# Reading an antibody interface on a Gemella glutaredoxin domain

The starting design is a 231-residue antibody Fv, a pair of heavy-chain and light-chain variable domains. It sits against helices and neighbouring loops and strands of its target, a glutaredoxin domain-containing protein from Gemella. Nothing here is measured: structures and binding effects alike are computational predictions.

Target sequence: MEYILYFAETCPDTAPFKEKLAELGITYKEVEVMSSLKNFKEFLFVRDTYTQFEGIRGNMKIGIPCLVISESECILELSELTKLK

Starting design: VH: EVQLVQSGAEVKKPGSSVKVSCKASGGIFRLMDISWVRQAPGQGLEWMGGIIIIIDTANYAQKFQGRVTITADESTSTAYMELSSLRSEDTAVYYCARLASDAVYFASWGQGTLVTVSS VL: NFMLTQPHSVSESPGKTVTISCTRSSGDISKLYTYWYQQRPGSAPTTVIYRNTNRPSGVPDRFSGSIDSSSNSASLTISGLKTEDEADYYCQSQEPFTPLFVFGGGTKLTVL

Folding the sequences together gives this model.
Amino acid sequence: MEYILYFAETCPDTAPFKEKLAELGITYKEVEVMSSLKNFKEFLFVRDTYTQFEGIRGNMKIGIPCLVISESECILELSELTKLK
Amino acid sequence: EVQLVQSGAEVKKPGSSVKVSCKASGGIFRLMDISWVRQAPGQGLEWMGGIIIIIDTANYAQKFQGRVTITADESTSTAYMELSSLRSEDTAVYYCARLASDAVYFASWGQGTLVTVSS
Amino acid sequence: NFMLTQPHSVSESPGKTVTISCTRSSGDISKLYTYWYQQRPGSAPTTVIYRNTNRPSGVPDRFSGSIDSSSNSASLTISGLKTEDEADYYCQSQEPFTPLFVFGGGTKLTVL
């Protein structure tokens, strides 16, 4: 399965996240969630499907950047990217 | 409260097509996600496909890919499911269902449409 | 694609407790949501559990949902069984990022 990065250009966490992924040599499909309703709905489906997003609601967070790495796993925190080595 | 009202029962011959309608009221149709689920006599629920109306994008279960077409008409607030190349195994009750606005589950269901494919 | 497998039928006496299982064939069930529907004869399904454990308004608290990661399964538990609980029960889940939905095969609950 190809990794997928959900992000927004306007999100201040995007650049550090992408820089770390490049440092680790990780490739991914890009989905800019604000660029179209299709991309936004795709991200919302991910956000509502993965239990890892419990706790995002009500905390003034969208849940991006988000790297989906498998059918059941995604990474929401920059510090967790090192697990991919 | 969203209500879904479907077209009436149909009797079809093998090899023909059927188009079932689902008229929505009580919400903003453009913002709805509508799926089609069928149930053969004495059998379980089977998801066929669905449409994300605001982006005019349909997704289909692999079993029905190539035989099913799901569309929506915003001017009449009506979704459609067309199933082609009918066989006797397609005899079933066909439901439309709307995803909840706050979770990914089917919150509103139509009354069902019986399609009988006579041999 | 994945499958959700349920027992074909279960039965139990009024006032007792029944558990209906739903085993997911692929993907970690603890990382994805499972939903439960009740269907009475001649009627459209209705939701009894959403997001693993939550009840929609109007569903009695004797209905509960749970997840077992070790068996990769979800369960619907109905305590204090009433004759009105006699129905078919379906679990449902979806694939991530694609709105692709899958129902379990269904379980006929008989209240004797």
């Amino acid at each position: 399965m190809e990794y997928i990065l959900y992000f927004a250009e306007t999100c201040p966490d995007t650049a550090p996240f992408k820089e770390k992924l490049a440092e680790l040599g990780i490739t991914y499909k890009e989905v800019e969630v604000m660029s179209s309703l299709k991309n936004f709905k795709e991200f919302l489906f991910v956000r509502d499907t993965y239990t890892q997003f419990e706790g995002i609601r009500g905390n003034m967070k969208i849940g991006i950047p988000c790297l989906v790495i498998s059918e059941s796993e995604c990474i929401l925190e920059l510090s967790e990217l090192t697990k991919l080595k | 409260e969203v209500q879904l009202v479907q077209s009436g029962a149909e009797v079809k011959k093998p090899g023909s097509s059927v188009k079932v309608s689902c008229k929505a009221s009580g919400g903003i149709f453009r913002l709805m996600d509508i799926s089609w689920v069928r149930q053969a006599p004495g059998q379980g629920l089977e998801w066929m496909g669905g449409i994300i109306i605001i982006i005019d994008t349909a997704n289909y279960a692999q079993k029905f890919q190539g035989r099913v077409t799901i569309t929506a008409d915003e001017s009449t607030s009506t979704a459609y499911m067309e199933l082609s190349s009918l066989r006797s195994e397609d005899t079933a009750v066909y439901y439309c269902a709307r995803l909840a606005s706050d979770a990914v589950y089917f919150a509103s269901w139509g009354q069902g449409t019986l399609v009988t494919v006579s041999s | 694609n994945f499958m959700l497998t349920q027992p074909h039928s279960v039965s139990e006496s009024p006032g007792k407790t029944v558990t209906i299982s739903c085993t997911r064939s692929s993907g970690d069930i603890s990382k994805l949501y499972t939903y439960w529907y009740q269907q009475r004869p001649g009627s459209a399904p209705t939701t009894v559990i959403y997001r693993n454990t939550n009840r929609p308004s109007g569903v009695p608290d004797r209905f509960s949902g749970s997840i077992d990661s070790s068996s990769n399964s979800a369960s619907l538990t109905i305590s204090g069984l009433k004759t009105e609980d006699e129905a078919d029960y379906y679990c449902q889940s979806q694939e991530p990022f694609t709105p692709l939905f899958v129902f379990g095969g269904g379980t006929k609950l008989t209240v004797l």

Numbering runs sequentially along each chain, without an antibody scheme. Heavy-chain Asp33 forms a salt bridge with target Lys41, while heavy-chain Ile54 and Ile55 cover target Leu37. Heavy-chain Val104 and the third light-chain binding loop, CDR-L3, surround target Phe45. The first light-chain loop, CDR-L1, lies along target Asp48 to Glu54 and reaches Glu73.

Each trial is compared with the reference, the best design so far.

## Trial 1: light-chain G27S + S30Y

Q: Light-chain Gly27 grazes target Glu71, and Ser30 makes a backbone hydrogen bond with target Thr51. Does G27S + S30Y strengthen the binder's hold?

A: No, predicted binding gets far weaker, and no reliable pose emerges. Lost glycine flexibility or added tyrosine bulk could disturb the loop, but the two cannot be separated.

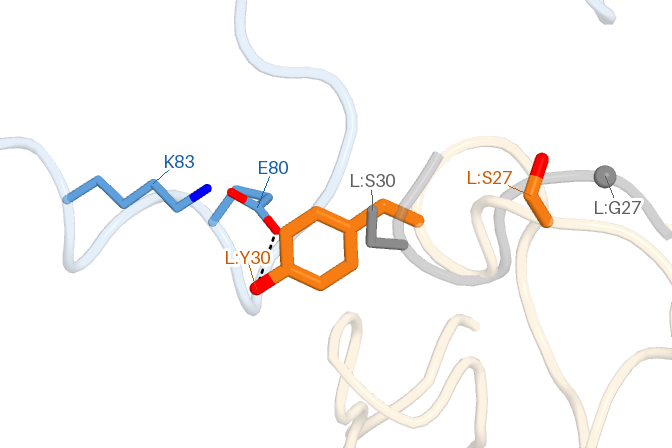
Light-chain G27S + S30Y, with the old binder laid onto the new pose: old side chains gray, new ones orange, and target Glu80 and Lys83 blue. Only one of the repeated predictions is pictured each time, with dashes for its possible hydrogen bonds; the discussion ignores those that don't recur across predictions.

## Trial 2: light-chain Y33H

Q: Light-chain Tyr33 lies against target Asp48, Thr49 and Thr51 and hydrogen-bonds to Glu54. What does Y33H do to the interaction?

A: It loosens the predicted interaction and leaves the pose uncertain. The smaller ring may cover this patch less well.

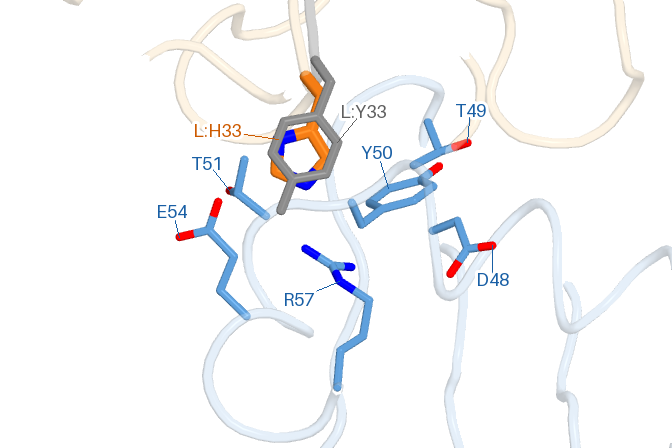
Light-chain Y33H with target Asp48, Thr49, Tyr50, Thr51, Glu54 and Arg57.

## Trial 3: heavy-chain I54Y

Q: Heavy-chain Ile54 rests on target Leu37. Is I54Y worth pursuing for binding?

A: No, it is predicted to bind worse. There is no dependable pose to inspect, though a compact aliphatic side chain plausibly fits against leucine better than a large ring does.

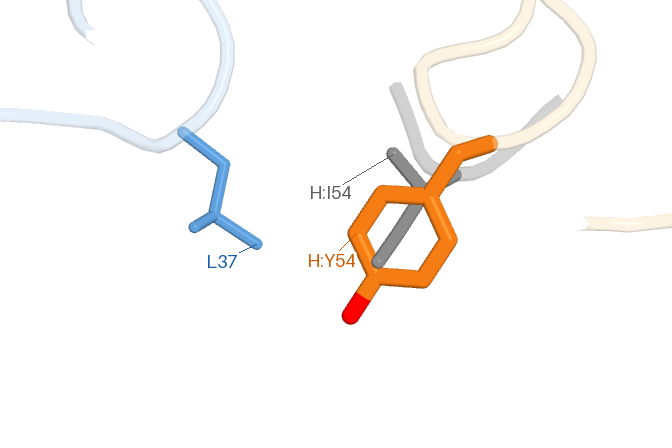
Heavy-chain I54Y with target Leu37.

## Trial 4: light-chain E95H

Q: Light-chain Glu95 only brushes target Phe45. Does E95H impair binding?

A: No, it improves predicted binding and becomes the reference. His95 lightly touches target Phe45 and Glu71, and light-chain Tyr33 gains a backbone hydrogen bond with target Thr49. Removing a negative charge near Glu71 probably helps.

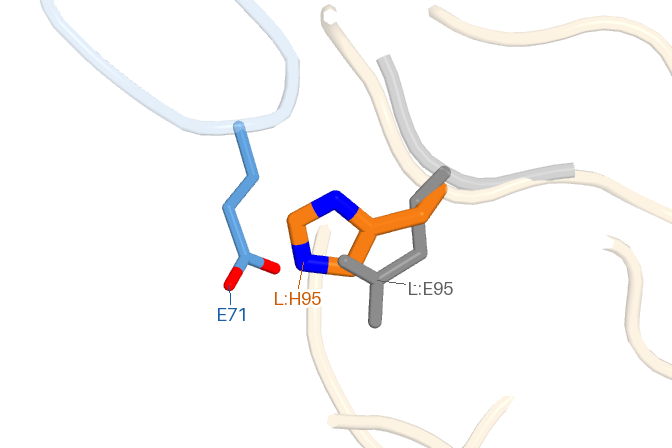
Light-chain E95H with target Glu71.

## Trial 5: light-chain P96V

Q: Light-chain Pro96 sits against target Tyr50 and Glu71. After P96V, does the antibody bind more or less avidly?

A: More avidly, the prediction suggests, and the edit is kept. Val96 nestles among target Phe45, Val46, Thr49 and Tyr50, a largely hydrophobic patch that likely suits its branched side chain. Several other contacts with Thr49 disappear, but target Glu71 gains a salt bridge from light-chain Arg24 and hydrogen bonds from light-chain Ser26 and Gly27.

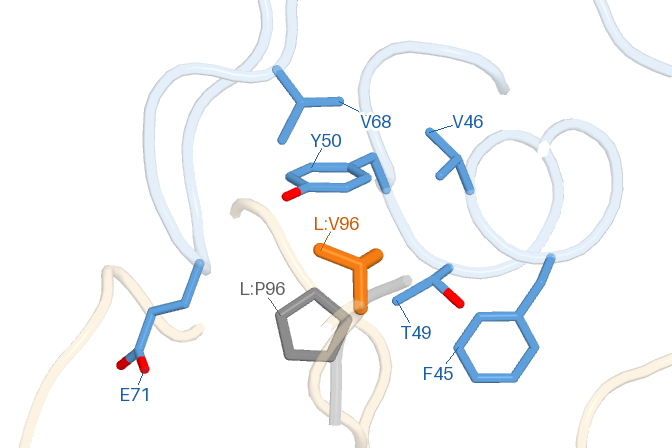
Light-chain P96V with target Phe45, Val46, Thr49, Tyr50, Val68 and Glu71.

## Trial 6: light-chain H95N + F97L

Q: Light-chain His95 skims target Phe45 and Glu71, while Phe97 contacts target Met1, Ile4, Val68 and Glu71. How does binding shift, if at all, with H95N + F97L?

A: Predicted binding shifts upward, and both edits carry forward. Asn95 keeps the same faint contacts, and Leu97 meets target Met1, Ser70 and Glu71. Light-chain Lys31 settles against target Glu73, though light-chain Gly27 loses its hydrogen bond and Val96 leaves target Phe45. Leucine may fit this edge more easily, but neither edit can take the credit alone.

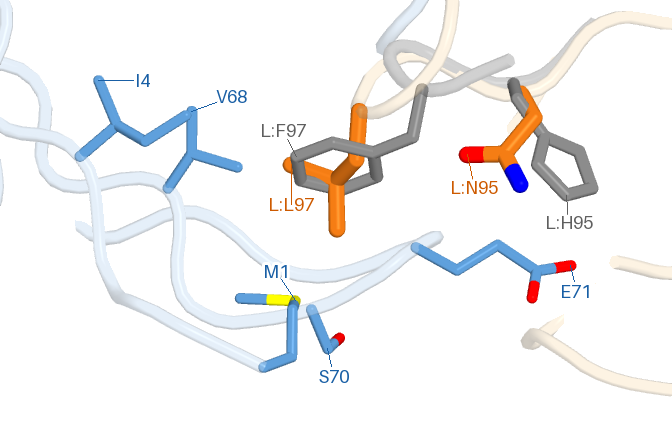
Light-chain H95N + F97L with target Met1, Ile4, Val68, Ser70 and Glu71.

## Trial 7: light-chain S26T + Q94Y

Q: Light-chain Ser26 hydrogen-bonds to target Glu71, and Gln94 leans on target Phe45. Does S26T + Q94Y strengthen the hold?

A: Yes, it strengthens modelled binding, giving a new reference. Both positions keep their contacts. Heavy-chain Ile52 and Leu99 close in on Phe45 as light-chain Phe101 withdraws, and Ile52 also reaches target Lys41. Better burial of Phe45 is a plausible reason for the pair's gain.

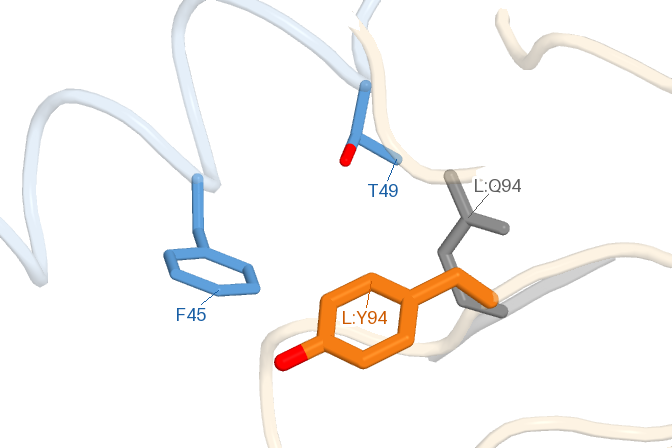
Light-chain Q94Y with target Phe45 and Thr49.

## Trial 8: light-chain Y33R + R51Q

Q: Light-chain Tyr33 now hydrogen-bonds to target Thr49, Glu54 and Arg57, and light-chain Arg51 puts its positive charge close to Arg57. What does Y33R + R51Q do to the interaction?

A: Nothing notable; the predicted interaction holds, and the reference stays. Arg33 forms a salt bridge with Glu54 but also approaches Arg57, which Gln51 only grazes. One repulsion may simply replace another.

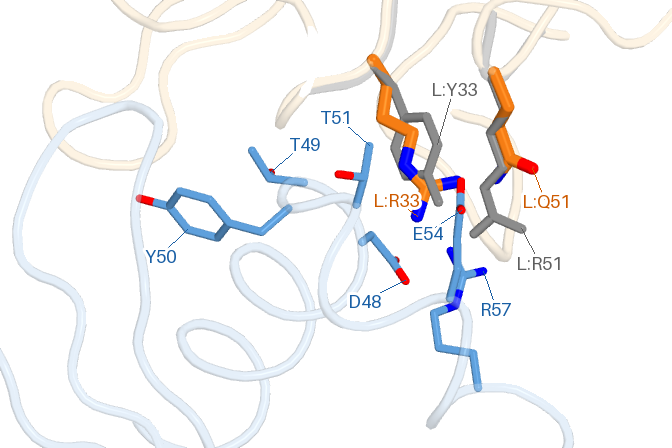
Light-chain Y33R + R51Q with target Asp48 to Thr51, Glu54 and Arg57.

## Trial 9: light-chain Y33H + R51E

Q: Again, light-chain Tyr33 covers the patch around target Glu54, and Arg51 faces target Arg57. Is Y33H + R51E worth pursuing?

A: Not for binding, which is predicted to be about unchanged, so neither edit is kept. Glu51 forms a salt bridge with Arg57, while His33 hydrogen-bonds to target Asp48, Thr49 and Glu54 but covers less surface. The new charge pair might offset the lost packing.

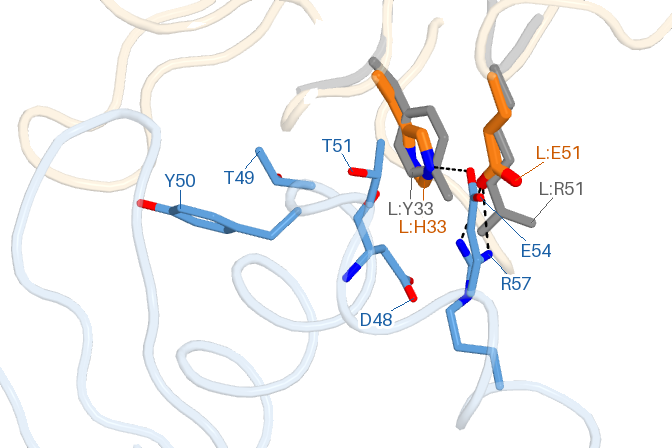
Light-chain Y33H + R51E with target Asp48 to Thr51, Glu54 and Arg57.

## Trial 10: light-chain N95H

Q: Light-chain Asn95 just reaches target Glu71. Does N95H impair binding?

A: Yes, computed binding is impaired, even though His95 presses against Glu71 and hydrogen-bonds to it. Heavy-chain Ile52 loses contact with target Lys41, so the local gain may come at a cost elsewhere.

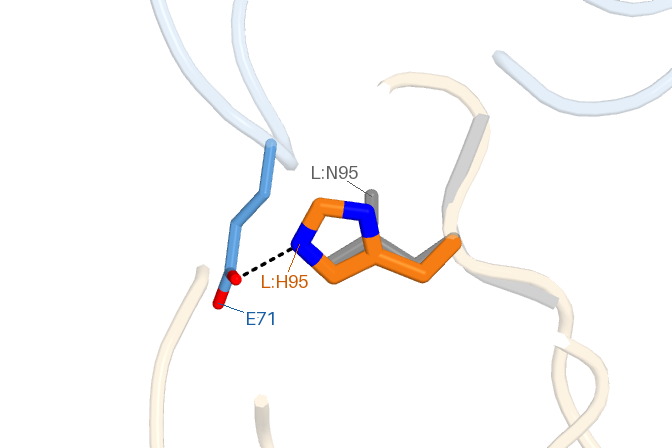
Light-chain N95H with target Glu71.

## Trial 11: light-chain L32Y

Q: Light-chain Leu32 is tucked against target Glu71 and Ser72. After L32Y, does the antibody bind more or less avidly?

A: Far less avidly, by prediction. Tyr32 retains only Ser72, and light-chain Arg24, Thr26 and Gly27 all lose their polar links to Glu71. The larger ring probably pries that network apart, and new CDR-L3 contacts with Glu71 apparently cannot compensate.

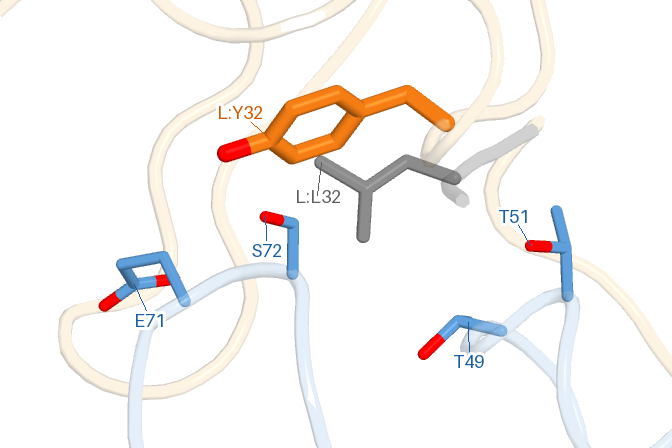
Light-chain L32Y with target Thr49, Thr51, Glu71 and Ser72.

## Trial 12: light-chain Y94G

Q: Light-chain Tyr94 lies against target Phe45. How does binding shift, if at all, with Y94G?

A: Predicted binding shifts downward. Gly94 merely brushes target Thr49. Light-chain Phe101 returns to Phe45, but heavy-chain Ile52 and Leu99 lose the contacts gained in trial 7. This single edit suggests that the tyrosine helps organize packing across both chains.

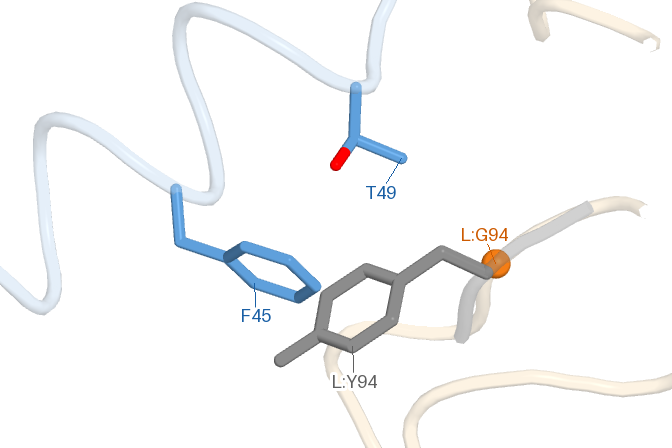
Light-chain Y94G with target Phe45 and Thr49.

## Trial 13: heavy-chain D102T + light-chain S30D + R51K

Q: Heavy-chain Asp102 grazes target Asp48, light-chain Ser30 makes a backbone hydrogen bond with target Thr51, and light-chain Arg51 neighbours target Arg57. Does D102T + S30D + R51K strengthen the hold?

A: No, predicted binding gets much weaker. All three replacements keep the old contacts, and light-chain Leu32 adds one with target Thr49. The contacts do not explain the drop.

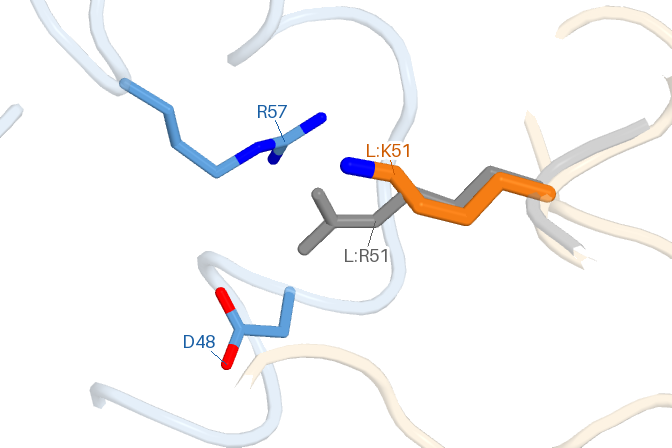
Light-chain R51K with target Asp48 and Arg57.

## Trial 14: heavy-chain V104Q + light-chain K31L

Q: Heavy-chain Val104 rests on target Phe45 and Asp48. Light-chain Lys31 contacts target Thr51 and Ser72 and forms a salt bridge with Glu73. What does V104Q + K31L do to the interaction?

A: It greatly loosens the modelled interaction. Gln104 adds a hydrogen bond to Asp48, and Leu31 keeps the backbone bonds to Thr51, but the Glu73 salt bridge is gone. Light-chain Arg24 also releases target Glu71, and heavy-chain Ile52 and Leu99 leave Phe45. Lost charge pairing and disturbed packing could both contribute.

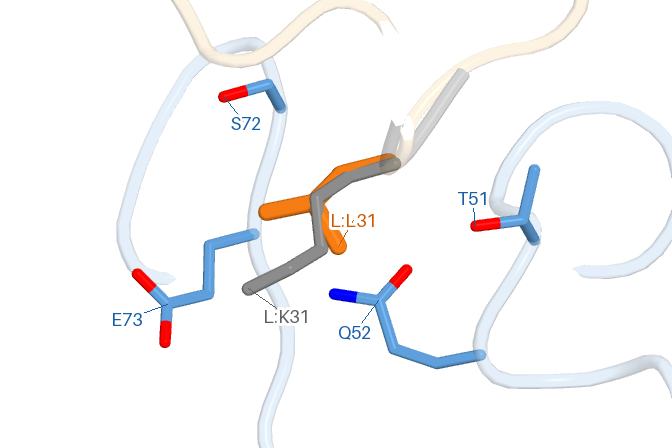
Light-chain K31L with target Thr51, Gln52, Ser72 and Glu73.

## Trial 15: light-chain R51I

Q: Light-chain Arg51 sits near the like charge of target Arg57. Is R51I worth pursuing for binding?

A: No, it is predicted to bind far worse. Ile51 makes no lasting target contact, and removing an apparent repulsion does not explain the loss. A branched hydrophobic residue may be ill-suited to this polar spot.

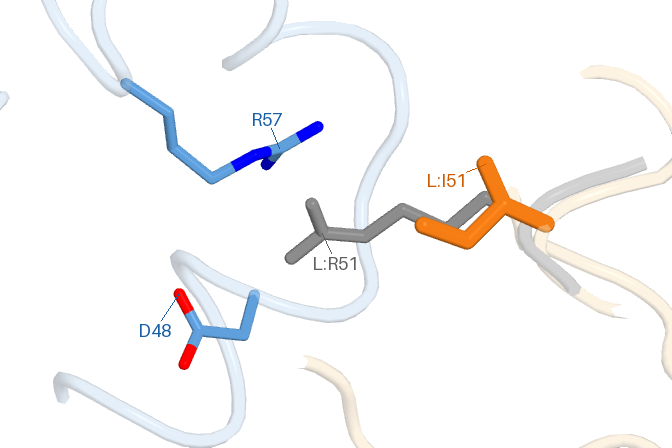
Light-chain R51I with target Asp48 and Arg57.

## Trial 16: light-chain T26S + N95H + P99K

Q: In the light chain, Thr26 hydrogen-bonds to target Glu71, Asn95 brushes the same residue, and Pro99 has no stable target contact. Does T26S + N95H + P99K impair binding?

A: No, it improves predicted binding and becomes the reference. Ser26 keeps the hydrogen bond, His95 rests on Glu71, and Lys99 just reaches target Glu42, perhaps adding some charge attraction. Since N95H alone fares worse, the benefit seems to need one or both of its companions.

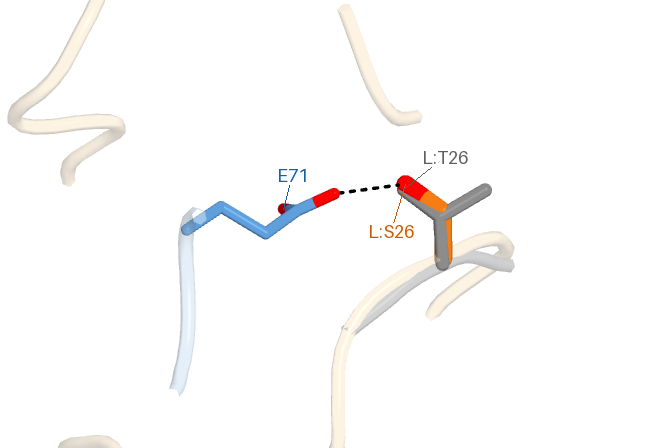
Light-chain T26S with target Glu71.

## Trial 17: heavy-chain D102G + light-chain L32A + N54K

Q: Heavy-chain Asp102 skims target Asp48. Light-chain Leu32 now fits against target Thr49, Tyr50 and Ser72, while light-chain Asn54 has no consistent target partner. After D102G + L32A + N54K, does the antibody bind more or less avidly?

A: Less avidly, the prediction suggests. Gly102 and Lys54 remain peripheral, Ala32 only grazes target Thr49, Tyr50 and Thr51, and light-chain Lys31 loses a hydrogen bond to Thr51. Lost leucine packing is a plausible cause, though that edit is not isolated.

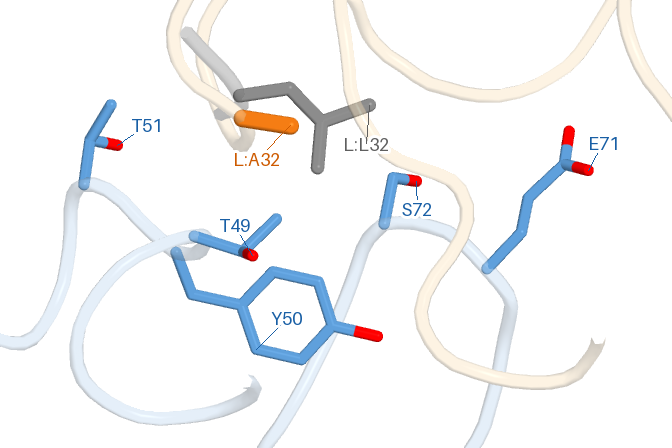
Light-chain L32A with target Thr49, Tyr50, Thr51, Glu71 and Ser72.

## The best design

The trial 16 variant ranks highest, with a confidently modelled interface and far better predicted binding than the start. Its net edits are light-chain Q94Y + E95H + P96V + F97L + P99K.

Final design: VH: EVQLVQSGAEVKKPGSSVKVSCKASGGIFRLMDISWVRQAPGQGLEWMGGIIIIIDTANYAQKFQGRVTITADESTSTAYMELSSLRSEDTAVYYCARLASDAVYFASWGQGTLVTVSS VL: NFMLTQPHSVSESPGKTVTISCTRSSGDISKLYTYWYQQRPGSAPTTVIYRNTNRPSGVPDRFSGSIDSSSNSASLTISGLKTEDEADYYCQSYHVLTKLFVFGGGTKLTVL

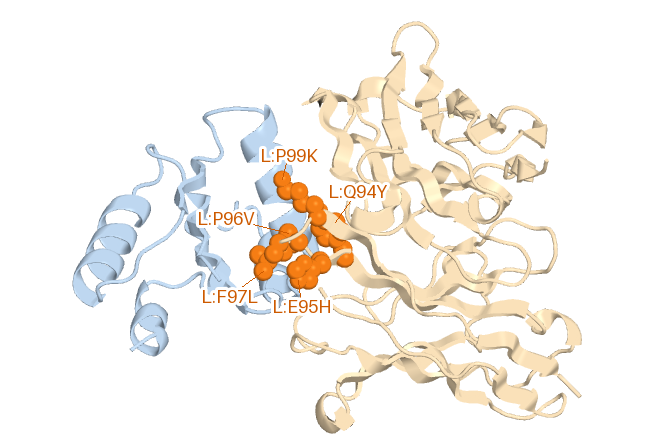
The whole final complex, with the target pale blue, the binder pale orange and side chains that differ from the start as orange spheres.

## What this target wants

The predictions favor hydrophobic cover over target Phe45 and its neighbours: an aromatic ring at light-chain 94 and a small branched residue at light-chain 96, joined by heavy-chain Ile52, Leu99 and Val104. Aliphatic residues also suit heavy-chain 54 and light-chain 32, where tyrosine is best avoided.

Around that core, the favored design matches charges and hydrogen bonds. Light-chain Arg24 and Ser26 engage target Glu71, light-chain Lys31 pairs with target Glu73, and heavy-chain Asp33 pairs with target Lys41. Light-chain Tyr33 spans target Asp48 to Arg57, and its replacements break even only alongside a polar or acidic edit at light-chain 51.

At light-chain 95, the predictions favor dropping the acid, with the choice of histidine or asparagine depending on context. Light-chain Leu97 and Lys99 have support only in combination with other edits. Finally, the predictions argue against isoleucine at light-chain 51 and against edits that pull CDR-L1 away from target Glu71 and Glu73.